# An antibody interface with a Fis family regulator, replacement by replacement

The starting design is an antibody Fv modelled against several helices and an adjoining loop of a Fis family transcriptional regulator from Burkholderiaceae. All structures and outcomes here are predictions, with no measured affinity behind them.

Target: MSQNRKKRPTGNHGRRKPLGKTKLLPHTTSYVREQSLYWHLALAAFQTGKGNGDLLVKLVKALYLAWYLQQAGFGDAERELYLEAERILDAAAHGANKDIWSIATIDCPPIIRILDLHEQQLLSAPVFAVDEAESRVVRFGKSEKRSPW

Starting design: VH: EVQLVESGGGLVQPGGSLRLSCAASGFFYVFSWDNWVRQAPGKGLEWVGEITSASSGYTTHYAESVKGRFTISRDDSKNSLYLQMNSLKTEDTAVYYCARQAFSLPSESEPDPRLFPWGQGTTVTVSS VL: DIVMTQTPLSLSVTPGQPASISCKSSQSLVDIDGNTFLNWVLQKPGQSPQRLIYEASNLLSGVPDRFSGSGSGTDFTLKISRVEAEDVGVYYCMQSDEPWTFGQGTKLEIK

Predicted structure:
């Protein structure tokens, strides 16, 4: 798999962070654990009908970032896991348009597996690879394609 | 149907300030990039700036011609986008449009974000 | 910034005849994932701009099929197979990556 490194889309003109030696290392364990906690709390909120748009976006962003990190060589989950998680989050987005903010408990395991994969990705992937994967998520969103796969 | 409506245009003196608003029809988007575009009389289209959604940190970016003078903000509770224009110059005279670039997940989302129209525009005239 | 160059800047076309507009970008509008960020926009007289084509070749809903877009990389073309009176206006190519940039516009008139 080839890796496409790119800053956030607007970062090419006013980039958030210069490339340096710290980008050759993974994010700190403390940062990764904090992010992972946020994702699992977001999913738990949906299990109790207390989700919201911001939390849904965090879960969707984690899904697509996990995909692009895997394409860069981090992780090896089956494509079917990504498709199933996308379907579940898509159903949640459809419900959100009807002011329904829940994900059934039976649907949570594929999302939990993606979140656990993504935590491992962030613990091992250098920051520049994460930055590049983030850029690919943004460009995918701007491309008006329906999904990255 | 998806609709963007700009307002707040008017006549203002050089050095003055004006705030434009853009009201959008409410619906959920996973990612969005809201843009201001302007068109001076008899001229082509010129990008003014963008603001990202909350999930991307409400990051803003501006054309060099307006940087430091214009500020874009959004209020998601009102589904509204704003352009604060300070230190206005005669070259800022234009029709201002808002435009939304948005993504939703691949189900039958309604409305289709690819059909998200430009607003009708609001006219700003900067003249002594 | 990505510079977008349109040719011609003006067209006068007899109704029923074809029209073709070229757009060249200063760098590739196709990324490593195959996403293409080229759009065509029409501004009819007295109206706001409206998008006709996304991702270089995909017509938006409601756009007549006499319009077509093609191209890749840095070279793109909009074609109208048979120009009609309602097609009058200014056509812009636009790249929709950050920041947006526009071609100079091509004014289409009926002869």
């Amino acid at each position: 798999m080839s890796q496409n490194r790119k800053k956030r889309p607007t970062g090419n003109h006013g980039r958030r962070k210069p490339l340096g030696k710290t980008k050759l290392l993974p994010h700190t364990t403390s940062y990764v654990r904090e992010q992972s906690l946020y994702w699992h709390l977001a999913l738990a909120a949906f299990q109790t009908g207390k989700g919201n748009g911001d939390l849904l976006v965090k879960l969707v962003k984690a899904l697509y970032l996990a995909w692009y990190l895997q394409q860069a060589g981090f992780g090896d989950a089956e494509r079917e896991l990504y498709l199933e998680a996308e379907r579940i989050l898509d159903a949640a987005a459809h419900g959100a348009n009807k002011d329904i903010w829940s994900i059934a408990t039976i649907d949570c395991p594929p999302i939990i597996r993606i979140l656990d994969l993504h935590e491992q990705q962030l613990l091992s992937a250098p920051v520049f690879a994460v930055d590049e994967a983030e850029s690919r998520v943004v460009r995918f969103g701007k491309s008006e394609k329906r999904s990255p796969w | 149907e998806v609709q963007l409506v700009e307002s707040g245009g008017g006549l203002v003196q050089p050095g003055g300030s004006l705030r434009l608003s853009c009201a959008a029809s409410g619906f959920f988007y996973v990612f969005s990039w809201d843009n201001w575009v302007r068109q001076a009389p008899g001229k082509g289209l010129e990008w003014v700036g963008e603001i990202t959604s909350a999930s991307s940190g409400y990051t803003t970016h501006y054309a060099e011609s307006v940087k430091g003078r214009f500020t874009i903000s959004r209020d998601d509770s009102k589904n509204s986008l704003y352009l604060q224009m300070n230190s206005l110059k005669t070259e800022d005279t234009a029709v201002y449009y808002c435009a939304r670039q948005a993504f939703s997940l691949p189900s039958e989302s309604e409305p289709d974000p690819r059909l998200f129209p430009w607003g009708q525009g609001t006219t700003v005239t900067v003249s002594s | 910034d990505i510079v977008m160059t349109q040719t011609p800047l003006s067209l006068s076309v007899t109704p029923g005849q074809p029209a073709s507009i070229s757009c060249k970008s200063s760098q590739s509008l196709v990324d490593i994932d195959g996403n293409t960020f080229l759009n065509w926009v029409l501004q009819k007289p007295g109206q706001s701009p409206q998008r006709l084509i996304y991702e270089a070749s995909n017509l938006l809903s409601g756009v007549p099929d006499r319009f077509s877009g093609s191209g890749s990389g840095t070279d793109f073309t909009l074609k109208i197979s048979r120009v009609e009176a309602e097609d009058v206006g200014v056509y812009y190519c636009m790249q929709s990556d950050e920041p947006w940039t526009f071609g100079q516009g091509t004014k289409l008139e009926i002869k």

Residues are numbered sequentially along each chain, not by an antibody scheme. Heavy CDR-H1 and CDR-H3 cover a largely hydrophobic helical surface around target Val57, Val60 and Tyr64. The light chain brings acidic side chains to target Arg136, Arg139 and Lys142, and meets the loop beginning at target Glu144.

## Around the basic helix

Trial 1 combines light p.Ile32Leu and light p.Phe37Glu in CDR-L1, and scores far below the start. Light Ile32 only grazes the target, whereas light Phe37 rests against target Arg139, Lys142 and Ser143. Glutamate might seem to suit those basic neighbours, but burying a charge can be costly. The variant has no reliable pose, so the cause remains uncertain.

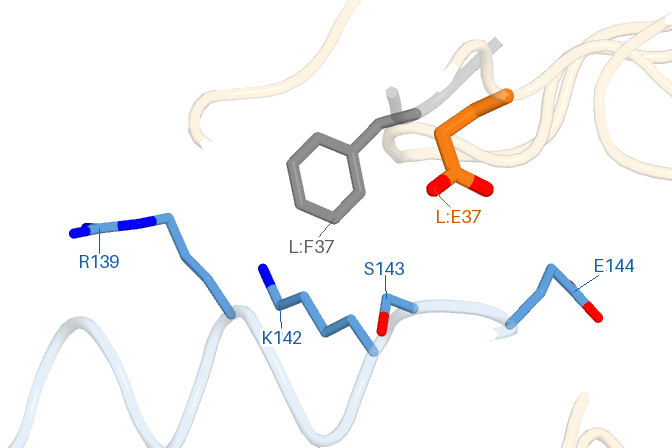
Light p.Phe37Glu beside target Arg139, Lys142 and Ser143, with the old side chain gray, the new one orange and the target blue. Each close-up shows one of several predicted models, with close polar atoms joined by dashes; the text follows the consensus of the predictions, so the two can differ.

In trial 2, heavy p.Trp33Gln with light p.Phe37Pro is predicted to be severely damaging. Heavy Trp33 in CDR-H1 spans target Val138, Gly141 and Lys142, while glutamine reaches only the lysine. Light Pro37 makes no lasting contact. Stripping both aromatic rings from this helix probably removes too much packing, and the start remains the running best.

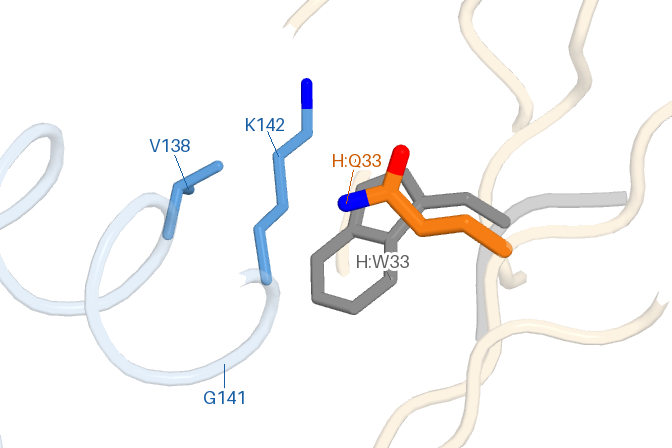
Heavy p.Trp33Gln with target Val138, Gly141 and Lys142.

Trial 3 pairs heavy p.Ser56Asp in CDR-H2 with light p.Asp97Phe in CDR-L3, and scores above the start. Heavy Asp56 forms a salt bridge with target Lys61, where serine had no stable partner. Light Phe97 exchanges a salt bridge to target Arg139 for packing and a backbone hydrogen bond, illustrating that arginine offers a flat surface as well as a charge. Either replacement could explain the gain, and both carry forward.

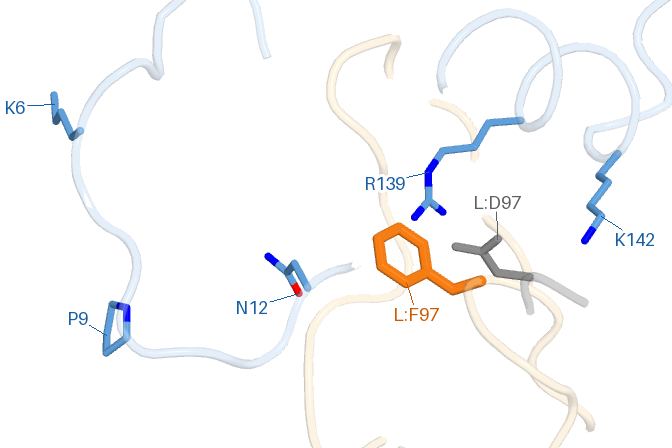
Light p.Asp97Phe near target Arg139 and Lys142.

## The hydrophobic helical surface

Heavy p.Val30Ile and light p.Phe97Asp, in trial 4, score level with the running best, which is kept. In CDR-H1, heavy Ile30 stays on target Val60 and trades target Val57 for Leu56, one hydrophobic contact for another. Light Asp97 recovers its salt bridge to target Arg139, suggesting that either way of engaging this arginine can serve.

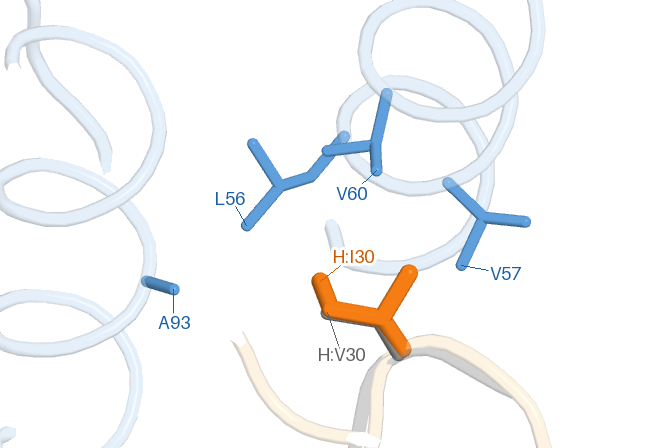
Heavy p.Val30Ile among target Leu56, Val57 and Val60.

Trial 5 places heavy p.Phe103Ile and heavy p.Ser104Pro in CDR-H3, and scores below the running best. Heavy Phe103 lies across target Tyr64, Phe140 and Gly141, but the shorter, branched isoleucine touches only the glycine. Heavy Pro104 loses serine's faint contact with target Arg146. Reduced packing is a plausible cause, although proline may also constrain the loop.

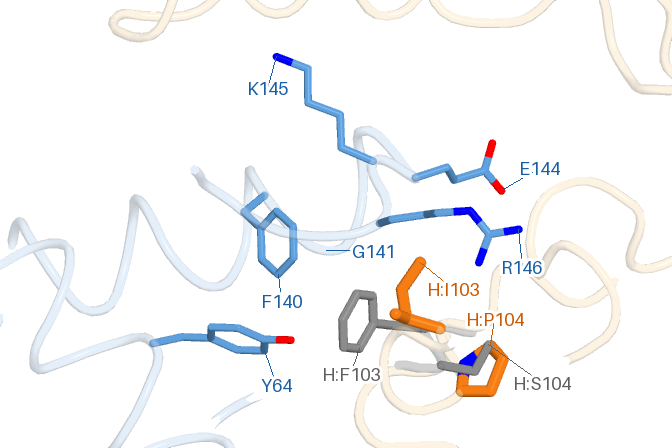
Heavy p.Phe103Ile and p.Ser104Pro with target Tyr64, Phe140, Gly141 and Arg146.

For trial 6, heavy p.Val30Leu joins light p.Asp33Thr, and the pair is predicted to be strongly damaging. Heavy Leu30 still finds hydrophobic partners, keeping target Val57 and exchanging Val60 for Leu56. Light Thr33 in CDR-L1 loses the salt bridge to target Arg136 and merely brushes target Tyr68 and Lys145. The missing charge pair is the likelier explanation, though it is not tested alone.

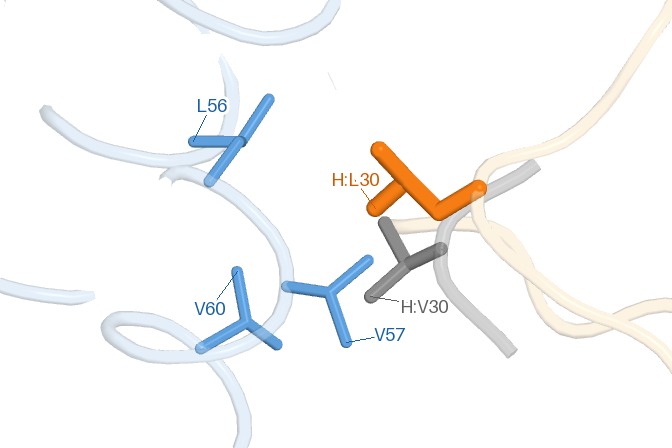
Heavy p.Val30Leu beside target Leu56, Val57 and Val60.

## The rim and core of the CDR-H3 contact

Trial 7, heavy p.Glu108Arg with light p.Ser96Asp, is predicted to be tolerated, without gain. Heavy Glu108 touches target Ala93 and hydrogen-bonds to target His94 and Asn97, but sits near the like charge of target Asp90. Arginine makes no stable contact, so relief from repulsion may offset the lost bonds. Light Asp96 in CDR-L3 only skims target Lys142. Neither replacement is kept.

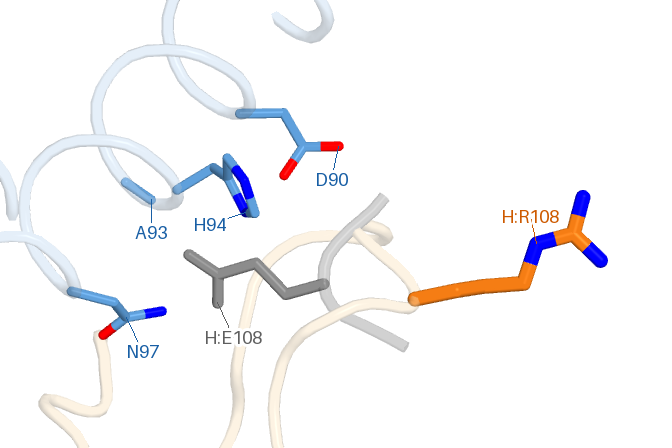
Heavy p.Glu108Arg with target Asp90, Ala93, His94 and Asn97.

With heavy p.Glu108Met and light p.Glu98Tyr, trial 8 scores about even with the running best, which stands. Heavy Met108 replaces glutamate's polar contacts with packing against target Ala93 and His94 and a backbone hydrogen bond to target Arg146. Light position 98 has no persistent contact before or after. Both sites appear permissive.

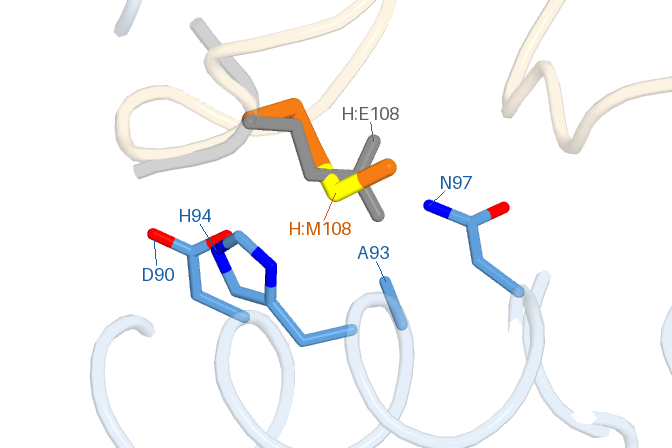
Heavy p.Glu108Met with target Asp90, Ala93, His94 and Asn97.

Trial 9 introduces heavy p.Ala54Ser and heavy p.Phe103Met, which are predicted to be tolerated but are not carried forward. Heavy Ser54 in CDR-H2 just reaches target Asp54 and Val57, where alanine had no steady contact. Heavy Met103 gives up target Tyr64 yet holds target Phe140 and Gly141. Its long, flexible side chain probably substitutes for the ring better than isoleucine does.

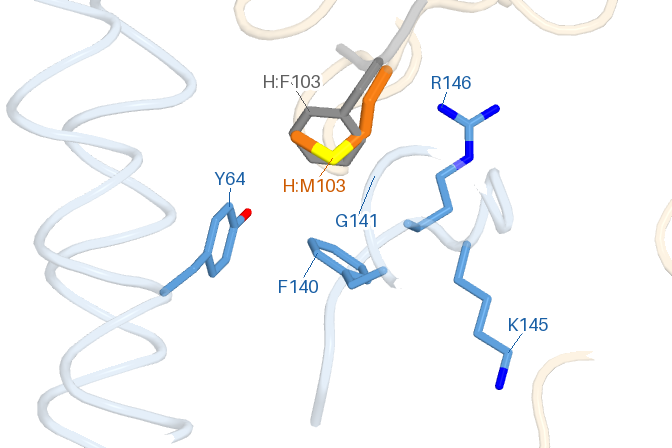
Heavy p.Phe103Met near target Tyr64, Phe140 and Gly141.

In trial 10, heavy p.Leu105Asp plus light p.Asp33Glu scores far below the running best. Heavy Leu105 nestles against target Val60, Tyr64 and Asp90, so aspartate would put a charge on a hydrophobic patch beside another acid. Light Glu33 preserves the charge that paired with target Arg136, but lengthens the side chain. Chemistry points toward the heavy replacement, although no dependable pose is available to check this.

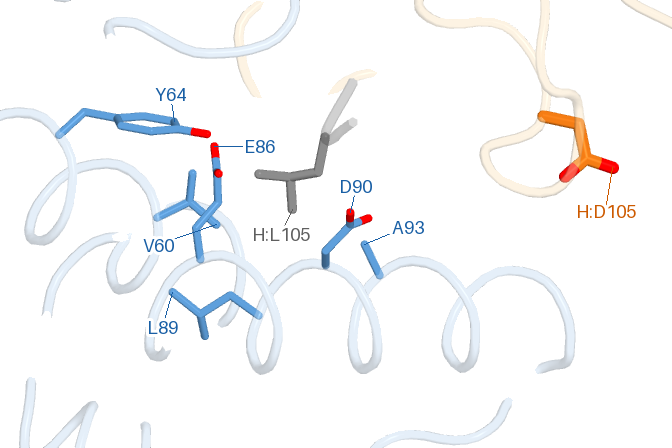
Heavy p.Leu105Asp, laid onto the earlier design's pose, with target Val60, Tyr64, Leu89 and Asp90.

## The heavy loops from target Lys61 to Arg146

Trial 11 combines heavy p.Phe31Ser and light p.Phe37Ser, and is predicted to be advantageous. Heavy Phe31 in CDR-H1 leans on target Val57 and Lys61, whereas serine hydrogen-bonds to that lysine. Nearby, heavy Phe28 gains packing on target Val57 and Ala93. Light Ser37 retains only glancing contact with target Lys142 and Ser143, so the contacts explain the gain incompletely. Both replacements enter the running best. The ring at light position 37 is dispensable here, suggesting that trials 1 and 2 suffer from glutamate and proline specifically, or from the accompanying replacements.

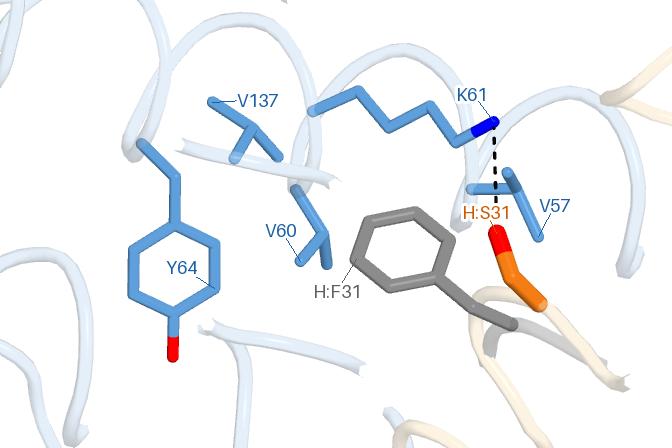
Heavy p.Phe31Ser with target Val57, Lys61, Tyr64 and Val137.

Heavy p.Phe103Ile and heavy p.Ser109Gly make up trial 12, which scores far below the new running best. Heavy Ile103 loses target Tyr64 and Phe140 and scarcely reaches Gly141. Heavy position 109 moves its marginal contact from target His94 to Arg146. The pose shifts, and heavy Phe28 loses packing too. Isoleucine at heavy position 103 now accompanies a decline with different partners, suggesting a poor fit, though glycine may also loosen the loop.

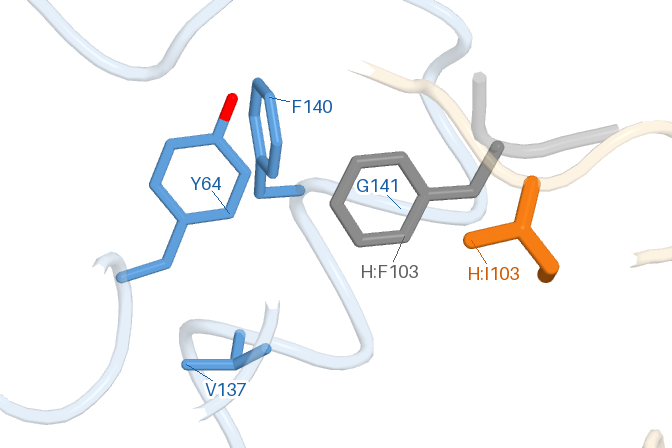
Heavy p.Phe103Ile among target Tyr64, Val137, Phe140 and Gly141.

Trial 13 tests heavy p.Ala102Arg with heavy p.Pro106His, a combination predicted to be highly damaging. Like alanine, heavy Arg102 only grazes target Gly141, and it approaches target Glu144 without forming a salt bridge. Heavy His106 keeps proline's contact with target Arg146 and adds a backbone hydrogen bond, but loses target Glu86. The antibody shifts, and heavy Phe28 leaves target Leu56, Val57 and Ala93. Extra bulk or the loss of proline's rigidity may reshape CDR-H3.

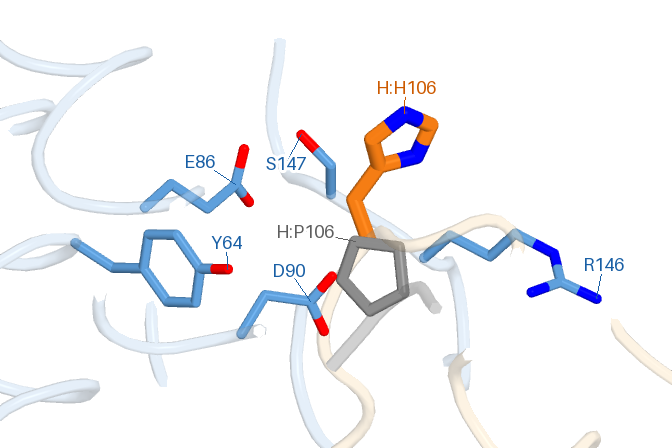
Heavy p.Pro106His near target Glu86, Asp90 and Arg146.

In trial 14, heavy p.Ser31Phe with heavy p.Asp56Leu scores above the running best and replaces it. Heavy Ser31's hydrogen bond and heavy Asp56's salt bridge to target Lys61 both disappear. Instead, heavy Phe31 packs against target Lys61, Val137 and Val138, and heavy Leu56 joins it on Val138. A shared hydrophobic patch plausibly outweighs the polar contacts, although neither replacement can be credited alone.

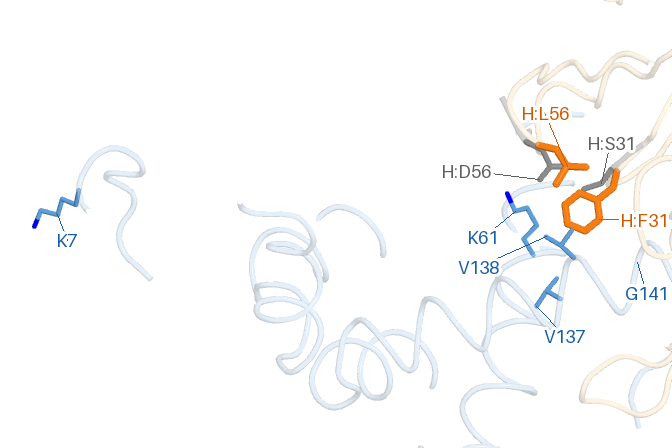
Heavy p.Ser31Phe and p.Asp56Leu with target Lys61, Val137 and Val138.

## The whole interface

The best design overall comes from trial 14. It scores far above the start, has a confidently predicted interface, and carries heavy p.Ser56Leu, light p.Phe37Ser and light p.Asp97Phe.

Final design: VH: EVQLVESGGGLVQPGGSLRLSCAASGFFYVFSWDNWVRQAPGKGLEWVGEITSASLGYTTHYAESVKGRFTISRDDSKNSLYLQMNSLKTEDTAVYYCARQAFSLPSESEPDPRLFPWGQGTTVTVSS VL: DIVMTQTPLSLSVTPGQPASISCKSSQSLVDIDGNTSLNWVLQKPGQSPQRLIYEASNLLSGVPDRFSGSGSGTDFTLKISRVEAEDVGVYYCMQSFEPWTFGQGTKLEIK

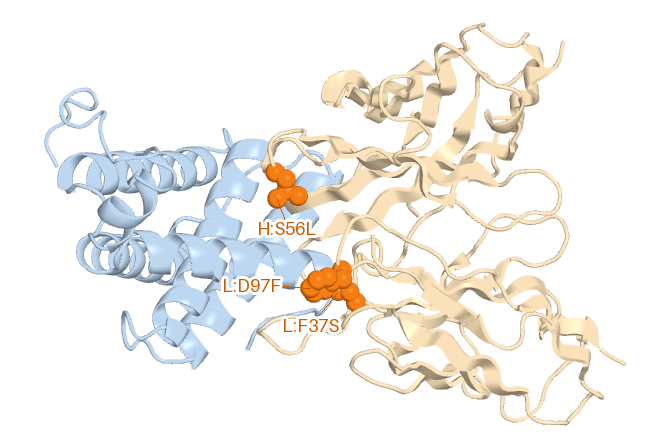
The final complex, with the target pale blue, the binder pale orange and side chains that differ from the start as orange spheres.

The predictions favor a hydrophobic heavy-chain core. Heavy Phe28 and Val30 cover the helix bearing target Val57 and Val60, heavy Phe31 and Leu56 meet target Val138, and heavy Trp33 lies over target Gly141 and Lys142. In CDR-H3, they favor phenylalanine or methionine at heavy position 103 to reach target Phe140, with heavy Leu105 against target Val60 and Tyr64.

Around that core, the favored design pairs light Asp33 with target Arg136 and light Arg51 with target Glu144, rests light Phe97 on target Arg139, and has a small serine at light position 37. Heavy position 108 and light position 98 appear to leave room for variety.

Because the replacements come in pairs, each warning is provisional. Still, the predictions favor avoiding isoleucine at heavy position 103, an acid at heavy position 105, glutamate or proline at light position 37, loss of heavy Trp33 or the light Asp33 salt bridge, and bulky substitutes for heavy Ala102 and Pro106.